Biochemist: The target is ribosome-binding factor A from Clostridia: MIDLRRSDRVGDEIRRVVADIIQNEIKDPRLPPMVSVVEVRMSRDLSHAYLYISVMGDEQVRKDCEAALSSASGYIRRALTGRVRLRVAPELHFVIDHSIEHGARMIRLIDEAIGGSRKND

The starting binder is a nanobody, numbered sequentially along its chain: QVKLEESGGGLVQAGGSLRLSCAASERIFNSDYMAWFRQAPGAEREFVAVIAWRDGKTYYADSVKGRFTISRDNAKVTVYLQMNNLKREDTAVYFCAVLREERGRSGFEPKSYWGQGTQVTVSS

Folding the sequences together gives this model.
Amino acid sequence: MIDLRRSDRVGDEIRRVVADIIQNEIKDPRLPPMVSVVEVRMSRDLSHAYLYISVMGDEQVRKDCEAALSSASGYIRRALTGRVRLRVAPELHFVIDHSIEHGARMIRLIDEAIGGSRKND
Amino acid sequence: QVKLEESGGGLVQAGGSLRLSCAASERIFNSDYMAWFRQAPGAEREFVAVIAWRDGKTYYADSVKGRFTISRDNAKVTVYLQMNNLKREDTAVYFCAVLREERGRSGFEPKSYWGQGTQVTVSS
């Protein structure tokens, strides 16, 4: 078992709290019913939280979810203040992923790992 | 930064089998992929197999489909490549990689972390 850093533990705590907030406190109709907080990555100074969100649906569902979460960002950030042990709540960044886009992302990451464009145009 | 250590390479007769292992030094995120690539002498590095860390879904290059299997052990933070029915053209240095996106200067950018590679040699 790899030892978790403090930023990893804070990220896991934020993941659970934000999942609860999204499920129980966000009433925006643009928020789709199948929203999962997959992972939260913290910056080293804990001032930024990158929230990886998975939704079921197409690009329109992703856009609607992104709009809903962006609109709720201030609310979510304030709600975190009383629920996690941080001096200052982090700035929230939402990265929304959906099932249709998953394969294209994988292919791009593989191509970039090989070195992107071939030397010949 | 995540460090990767491959093992299990070696010399094997054509038709034989080998199992490669790659252990990660740090947590692999659910949004990450772990992959195997290979590079034969004088050739460009090529994709072999990938596993999505979140759900374990796997994908393979056509040249190895049906012969190679990528798998993982979450608790050991380790990925495996089972190579069956090996052919002379499978001879290469095999590299394990973590593929992810990280915040860069222009938003989120691809980032890969690599092991040092392990040699697989298939003799006739």

Where does it sit?

Structural biologist: Across two surfaces of the target. CDR1 and CDR3 reach strands bearing V38, E39, R41 and Y50, while all three loops and the framework meet a helical stretch bearing H102, M106, L109, I110 and A113. Every structure and outcome here is computed, and no binder has been made or tested.

Biochemist: Each step mutates the incumbent, the best binder so far. First is F108→Q, in CDR3, where the phenylalanine lies against the target's Y50 and V95.

Structural biologist: It is predicted to be neutral, so F108 stays. Glutamine keeps V95 but loses Y50, suggesting the ring is dispensable.

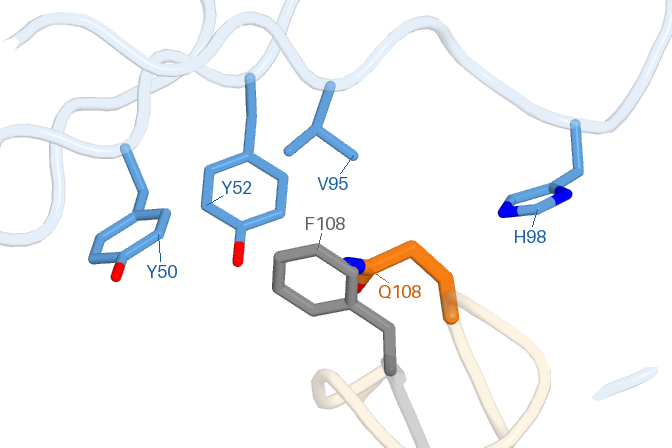
F108→Q near the target's Y50 and V95, with the old side chain gray, the new one orange and target residues blue. Only one of the repeated predictions is pictured each time, with dashes for its possible hydrogen bonds; the discussion ignores those that don't recur across predictions.

Biochemist: What about F29→Y? This CDR1 ring rests on the target's E39 and R41.

Structural biologist: Predicted affinity increases, making this the incumbent. The contacts are unchanged and don't explain the gain, though a hydroxyl may suit such charged surroundings.

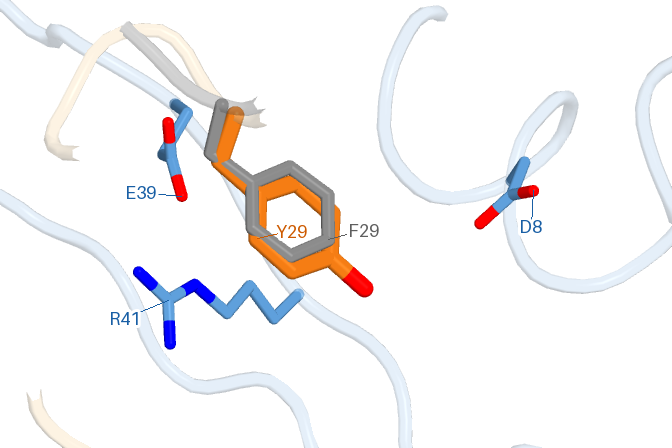
F29→Y beside the target's D8, E39 and R41.

Biochemist: L99→R changes a CDR3 leucine that sits against the target's L109 and I110.

Structural biologist: It ranks far worse and is discarded. The binder can no longer be placed reliably, probably because this hydrophobic patch cannot accommodate a buried charge.

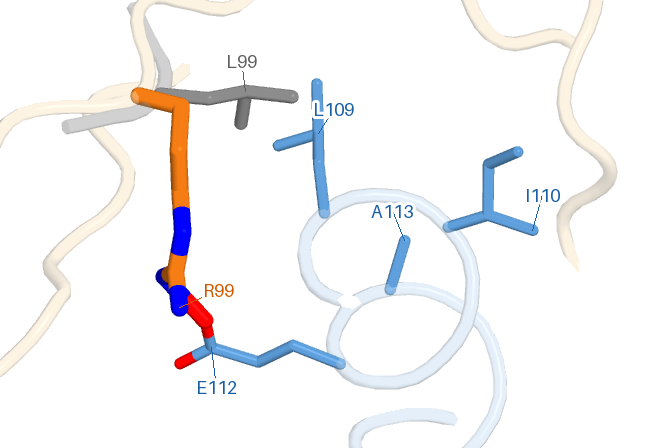
L99→R with the target's L109, I110 and A113.

Biochemist: And R103→P, in CDR3? The arginine leans on the target's Y50 and hydrogen-bonds to it.

Structural biologist: That is predicted to improve binding, and it is kept. Proline only grazes the target's S43, but binder E102 gains a salt bridge to target R41, and binder Y29 a hydrogen bond to target D8. Proline may stiffen the loop in a useful shape.

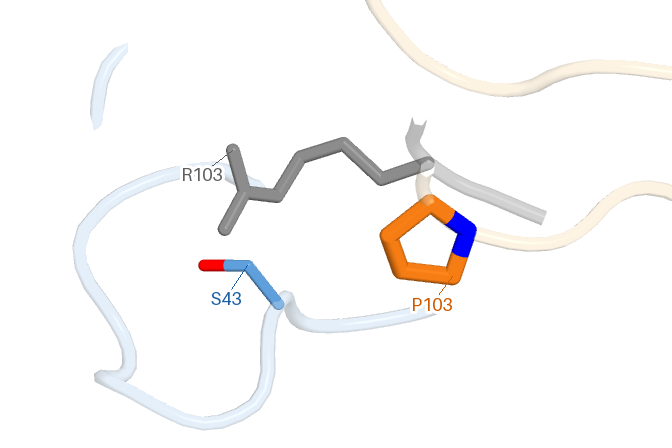
R103→P near the target's S43, with the old binder laid onto the new pose.

Biochemist: In CDR2, R54→Q replaces an arginine touching the target's V38.

Structural biologist: The predicted effect is negative, so arginine remains. Glutamine still reaches V38, and the contacts leave the drop unexplained.

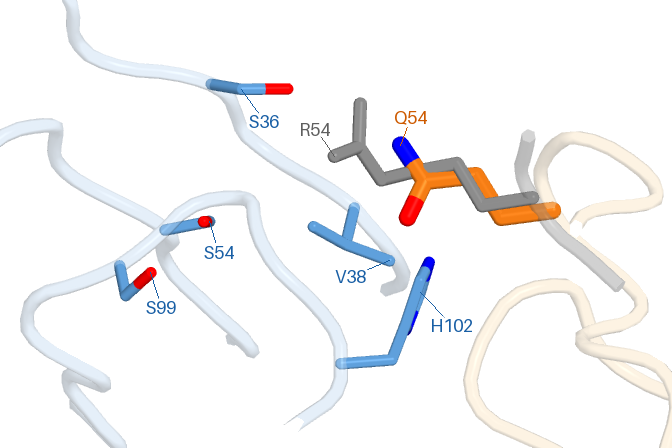
R54→Q with the target's S36, V38 and H102.

Biochemist: Next is N30→P/Y59→R/K111→E. N30, in CDR1, hydrogen-bonds with the target's V38 and E39; Y59, in CDR2, touches its H102 and M106; K111, in CDR3, has no lasting partner.

Structural biologist: Together they are predicted to be neutral, and none is kept. P30 lies against V38 and E39 without those bonds, R59 meets M106 and I107, and E111 stays free. New bonds from binder S31 to E39 may compensate.

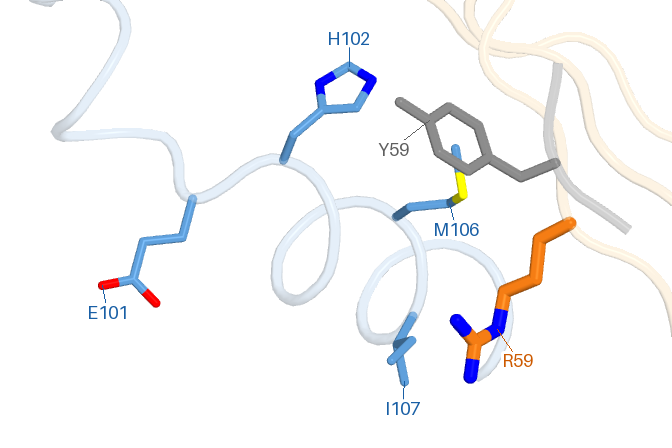
Y59→R near the target's H102, M106 and I107.

Biochemist: Then F108→L, with the phenylalanine now against the target's R41 and Y50?

Structural biologist: This ranks better and becomes the incumbent. Leucine retains the Y50 contact that glutamine lost, so a smaller hydrophobic group perhaps fits this strand surface best.

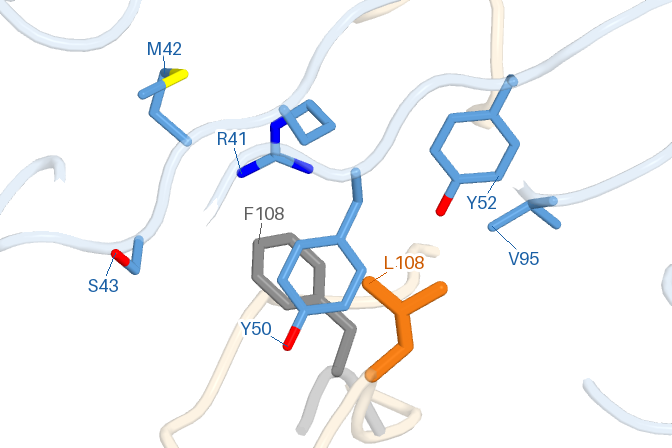
F108→L among the target's R41, Y50, Y52 and V95.

Biochemist: R54→G removes a side chain that touches the target's V38 and now hydrogen-bonds to the target's S54.

Structural biologist: Predicted affinity is about level, and the incumbent stands. Glycine makes no stable contact, so the arginine seems inessential. Why glutamine fares worse than glycine is unclear.

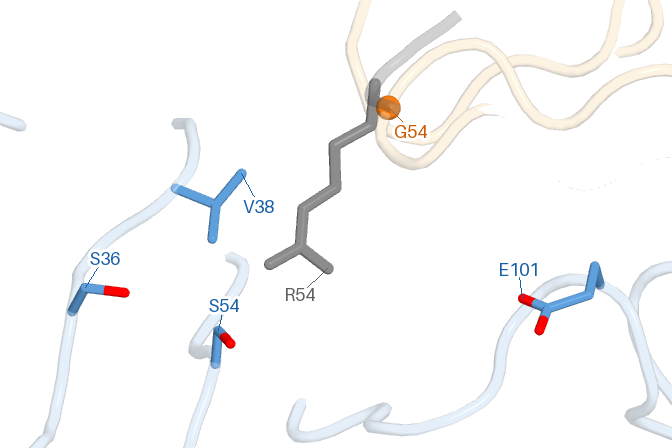
R54→G near the target's V38 and S54.

Biochemist: How about R27→Y/Y29→T/S112→L? In CDR1, R27 forms salt bridges with the target's D12 and E39, and Y29 contacts its D8, E39 and R41. S112, in CDR3, touches its A113.

Structural biologist: The set is predicted to be strongly deleterious and is dropped. The pose shifts: Y27 has no steady partner, T29 bonds to E39 and R41 but loses D8, and L112 stays on A113. Losing CDR1's hold on the acidic residues is a plausible cause, though no mutation is isolated.

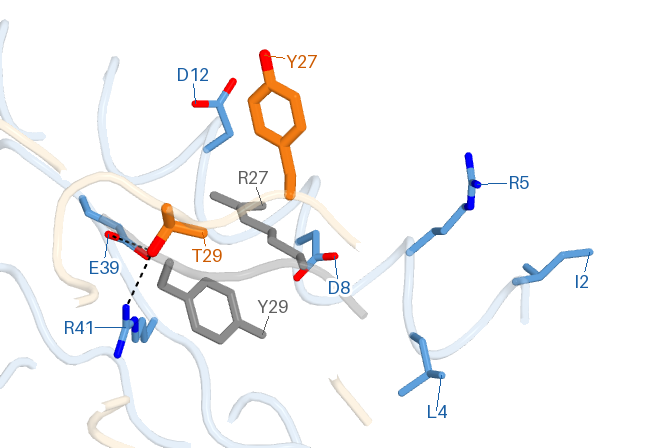
R27→Y and Y29→T with the target's D8, D12, E39 and R41.

Biochemist: E26→D shortens a CDR1 residue that just brushes the target's I2 and R5.

Structural biologist: The ranking hardly moves, so E26 stays. Aspartate brushes only I2, and little seems to depend on this edge.

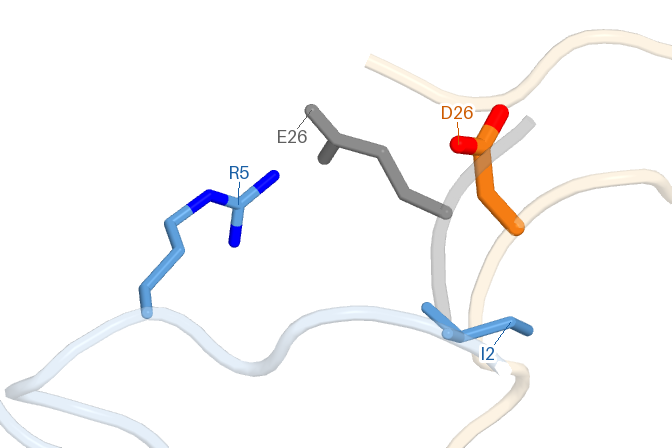
E26→D beside the target's I2 and R5.

Biochemist: Y33→A takes a CDR1 ring off the target's M106 and L109.

Structural biologist: It is predicted to be neutral and is not adopted. Alanine keeps M106 but loses L109. Binder L99, which also covers L109, may make the ring partly redundant.

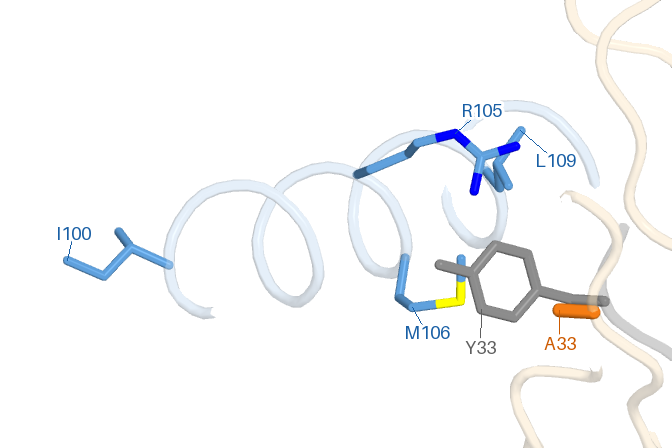
Y33→A with the target's R105, M106 and L109.

Biochemist: What of V50→I/R54→S/G107→E? In CDR2, V50 touches the target's M106, and R54 its V38 and S54. G107, in CDR3, skims its Y50.

Structural biologist: The combination is predicted to be beneficial, and all of it carries forward. Binder I50 spans M106 and I110, binder S54 hydrogen-bonds to target H102, and the backbone of E107 bonds to Y50. Binder Y33 also engages H102. A closer fit to the helix may be responsible, but the credit cannot be divided.

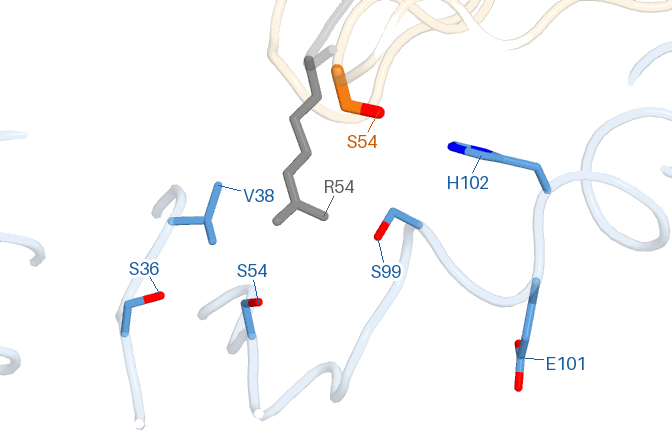
R54→S near the target's V38, S54 and H102.

Biochemist: S112→Y enlarges the serine next to the target's A113.

Structural biologist: Predicted affinity decreases, so serine stays. Tyrosine keeps A113 and adds a hydrogen bond to target E112, so the contacts don't explain the loss. Bulk may be unwelcome here; leucine also appeared in a losing set.

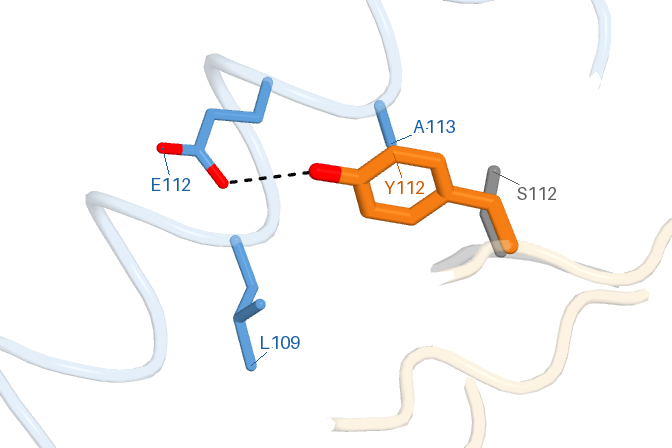
S112→Y with the target's L109, E112 and A113.

Biochemist: And Y59→L, where the tyrosine rests on the target's M106?

Structural biologist: It ranks about the same, leaving Y59 in place. Leucine covers M106 too, so that contact apparently needs no ring.

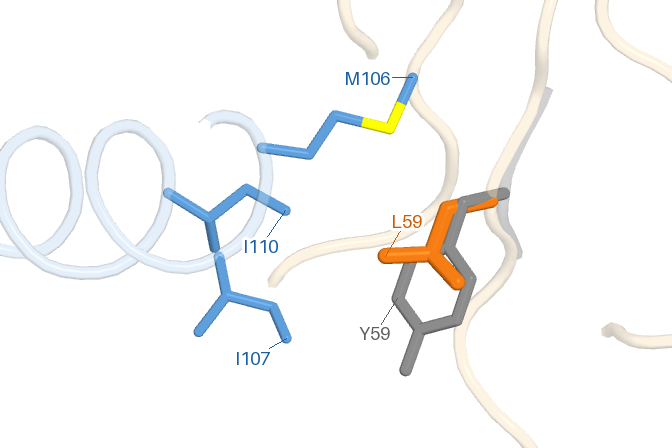
Y59→L near the target's M106, I107 and I110.

Biochemist: S31→G, in CDR1? The serine touches the target's Y52 and hydrogen-bonds to its E39 through both side chain and backbone.

Structural biologist: That is predicted to impair binding, and it is set aside. Glycine has just a backbone bond to target R105. The lost hydroxyl and a looser loop probably undo the grip on E39.

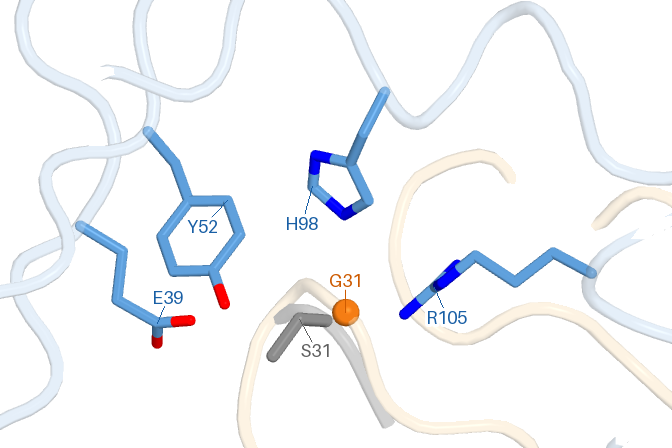
S31→G among the target's E39, Y52 and R105.

Biochemist: K57→S trims a CDR2 lysine lying against the target's H102.

Structural biologist: The predicted effect is negligible, and K57 remains. Serine still touches H102, so length and charge seem unimportant here.

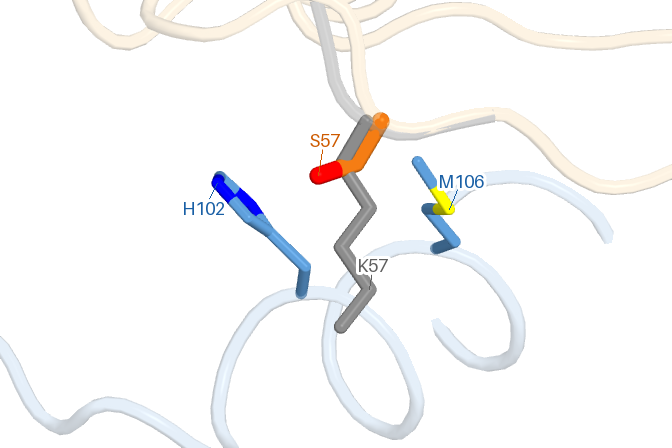
K57→S with the target's H102 and M106.

Biochemist: Now R27→K/Y59→W/P110→L. R27 pairs with the target's D12, Y59 touches its M106, and P110, in CDR3, its E112.

Structural biologist: This ranks worse and is not kept. W59 reaches H102 as well as M106, and L110 spreads over the target's R108, L109 and E112. K27 loses the D12 salt bridge and only grazes I2, L4 and D8. That loss could outweigh the added packing, but the larger side chains might also be at fault.

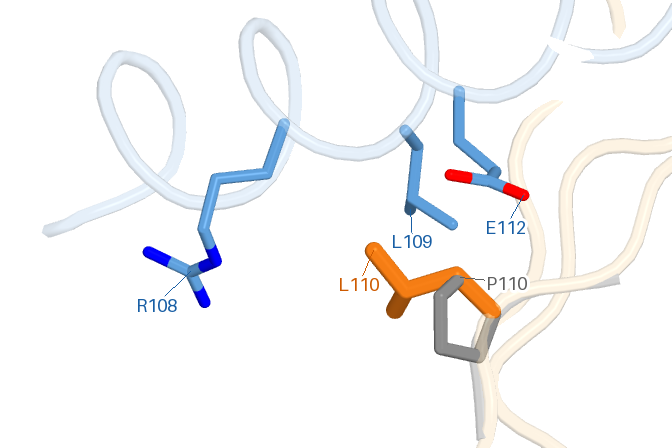
P110→L against the target's R108, L109 and E112.

Biochemist: D55→L changes a CDR2 aspartate that hydrogen-bonds to the target's H102.

Structural biologist: It is predicted to be deleterious, so D55 stays. Leucine cannot make that bond and finds no stable partner, while binder K57 also leaves H102. The histidine seems to favor a polar partner here.

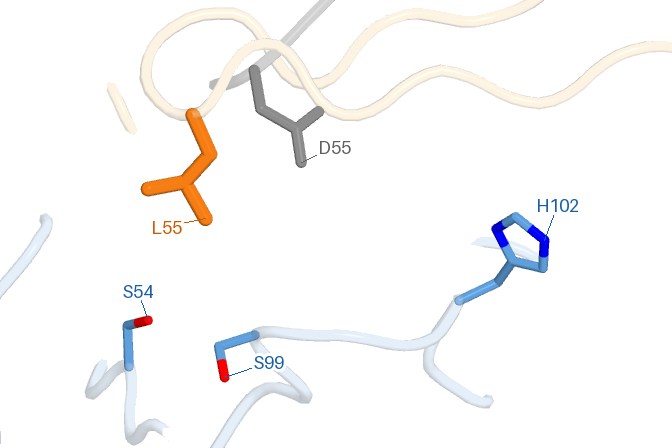
D55→L near the target's S54, S99 and H102.

Biochemist: Which design comes out best overall?

Structural biologist: The one carrying F29→Y/V50→I/R54→S/R103→P/G107→E/F108→L. It ranks far better than the start, and its interface is predicted with confidence: QVKLEESGGGLVQAGGSLRLSCAASERIYNSDYMAWFRQAPGAEREFVAIIAWSDGKTYYADSVKGRFTISRDNAKVTVYLQMNNLKREDTAVYFCAVLREEPGRSELEPKSYWGQGTQVTVSS

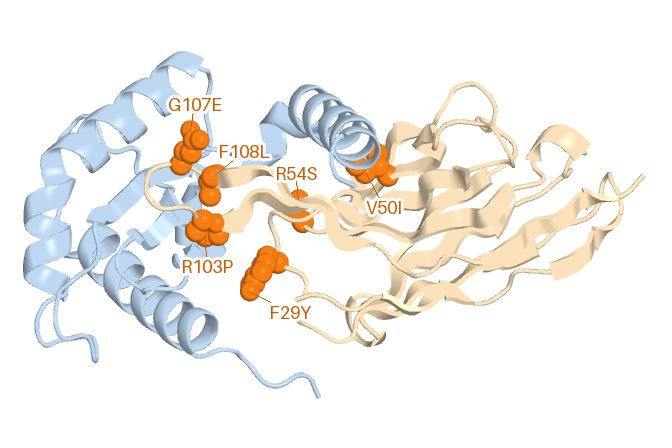
The final complex, with the target pale blue, the binder pale orange and side chains that differ from the start as orange spheres.

Biochemist: So what does this target want from a binder?

Structural biologist: The predictions favor hydrophobic cover for its helix from M106 to I114. Binder L99 is central, flanked by I50 and the framework's F37, F47 and W114, though the framework is never varied. Target H102 suits polar partners, notably binder D55, with binder S54 alongside.

Around the target's D8 and E39, they favor binder Y29 and S31, both able to hydrogen-bond. R27, paired with target D12, looks worth keeping, although it changes only alongside other mutations. Near target Y50, CDR3 does best with proline at 103 and leucine at 108.

Binder positions 26, 33, 57 and 59 tolerate smaller side chains. The predictions disfavor arginine at 99, glycine at 31, glutamine at 54, leucine at 55 and bulk at 112, and added contacts alone are no guarantee of a better rank.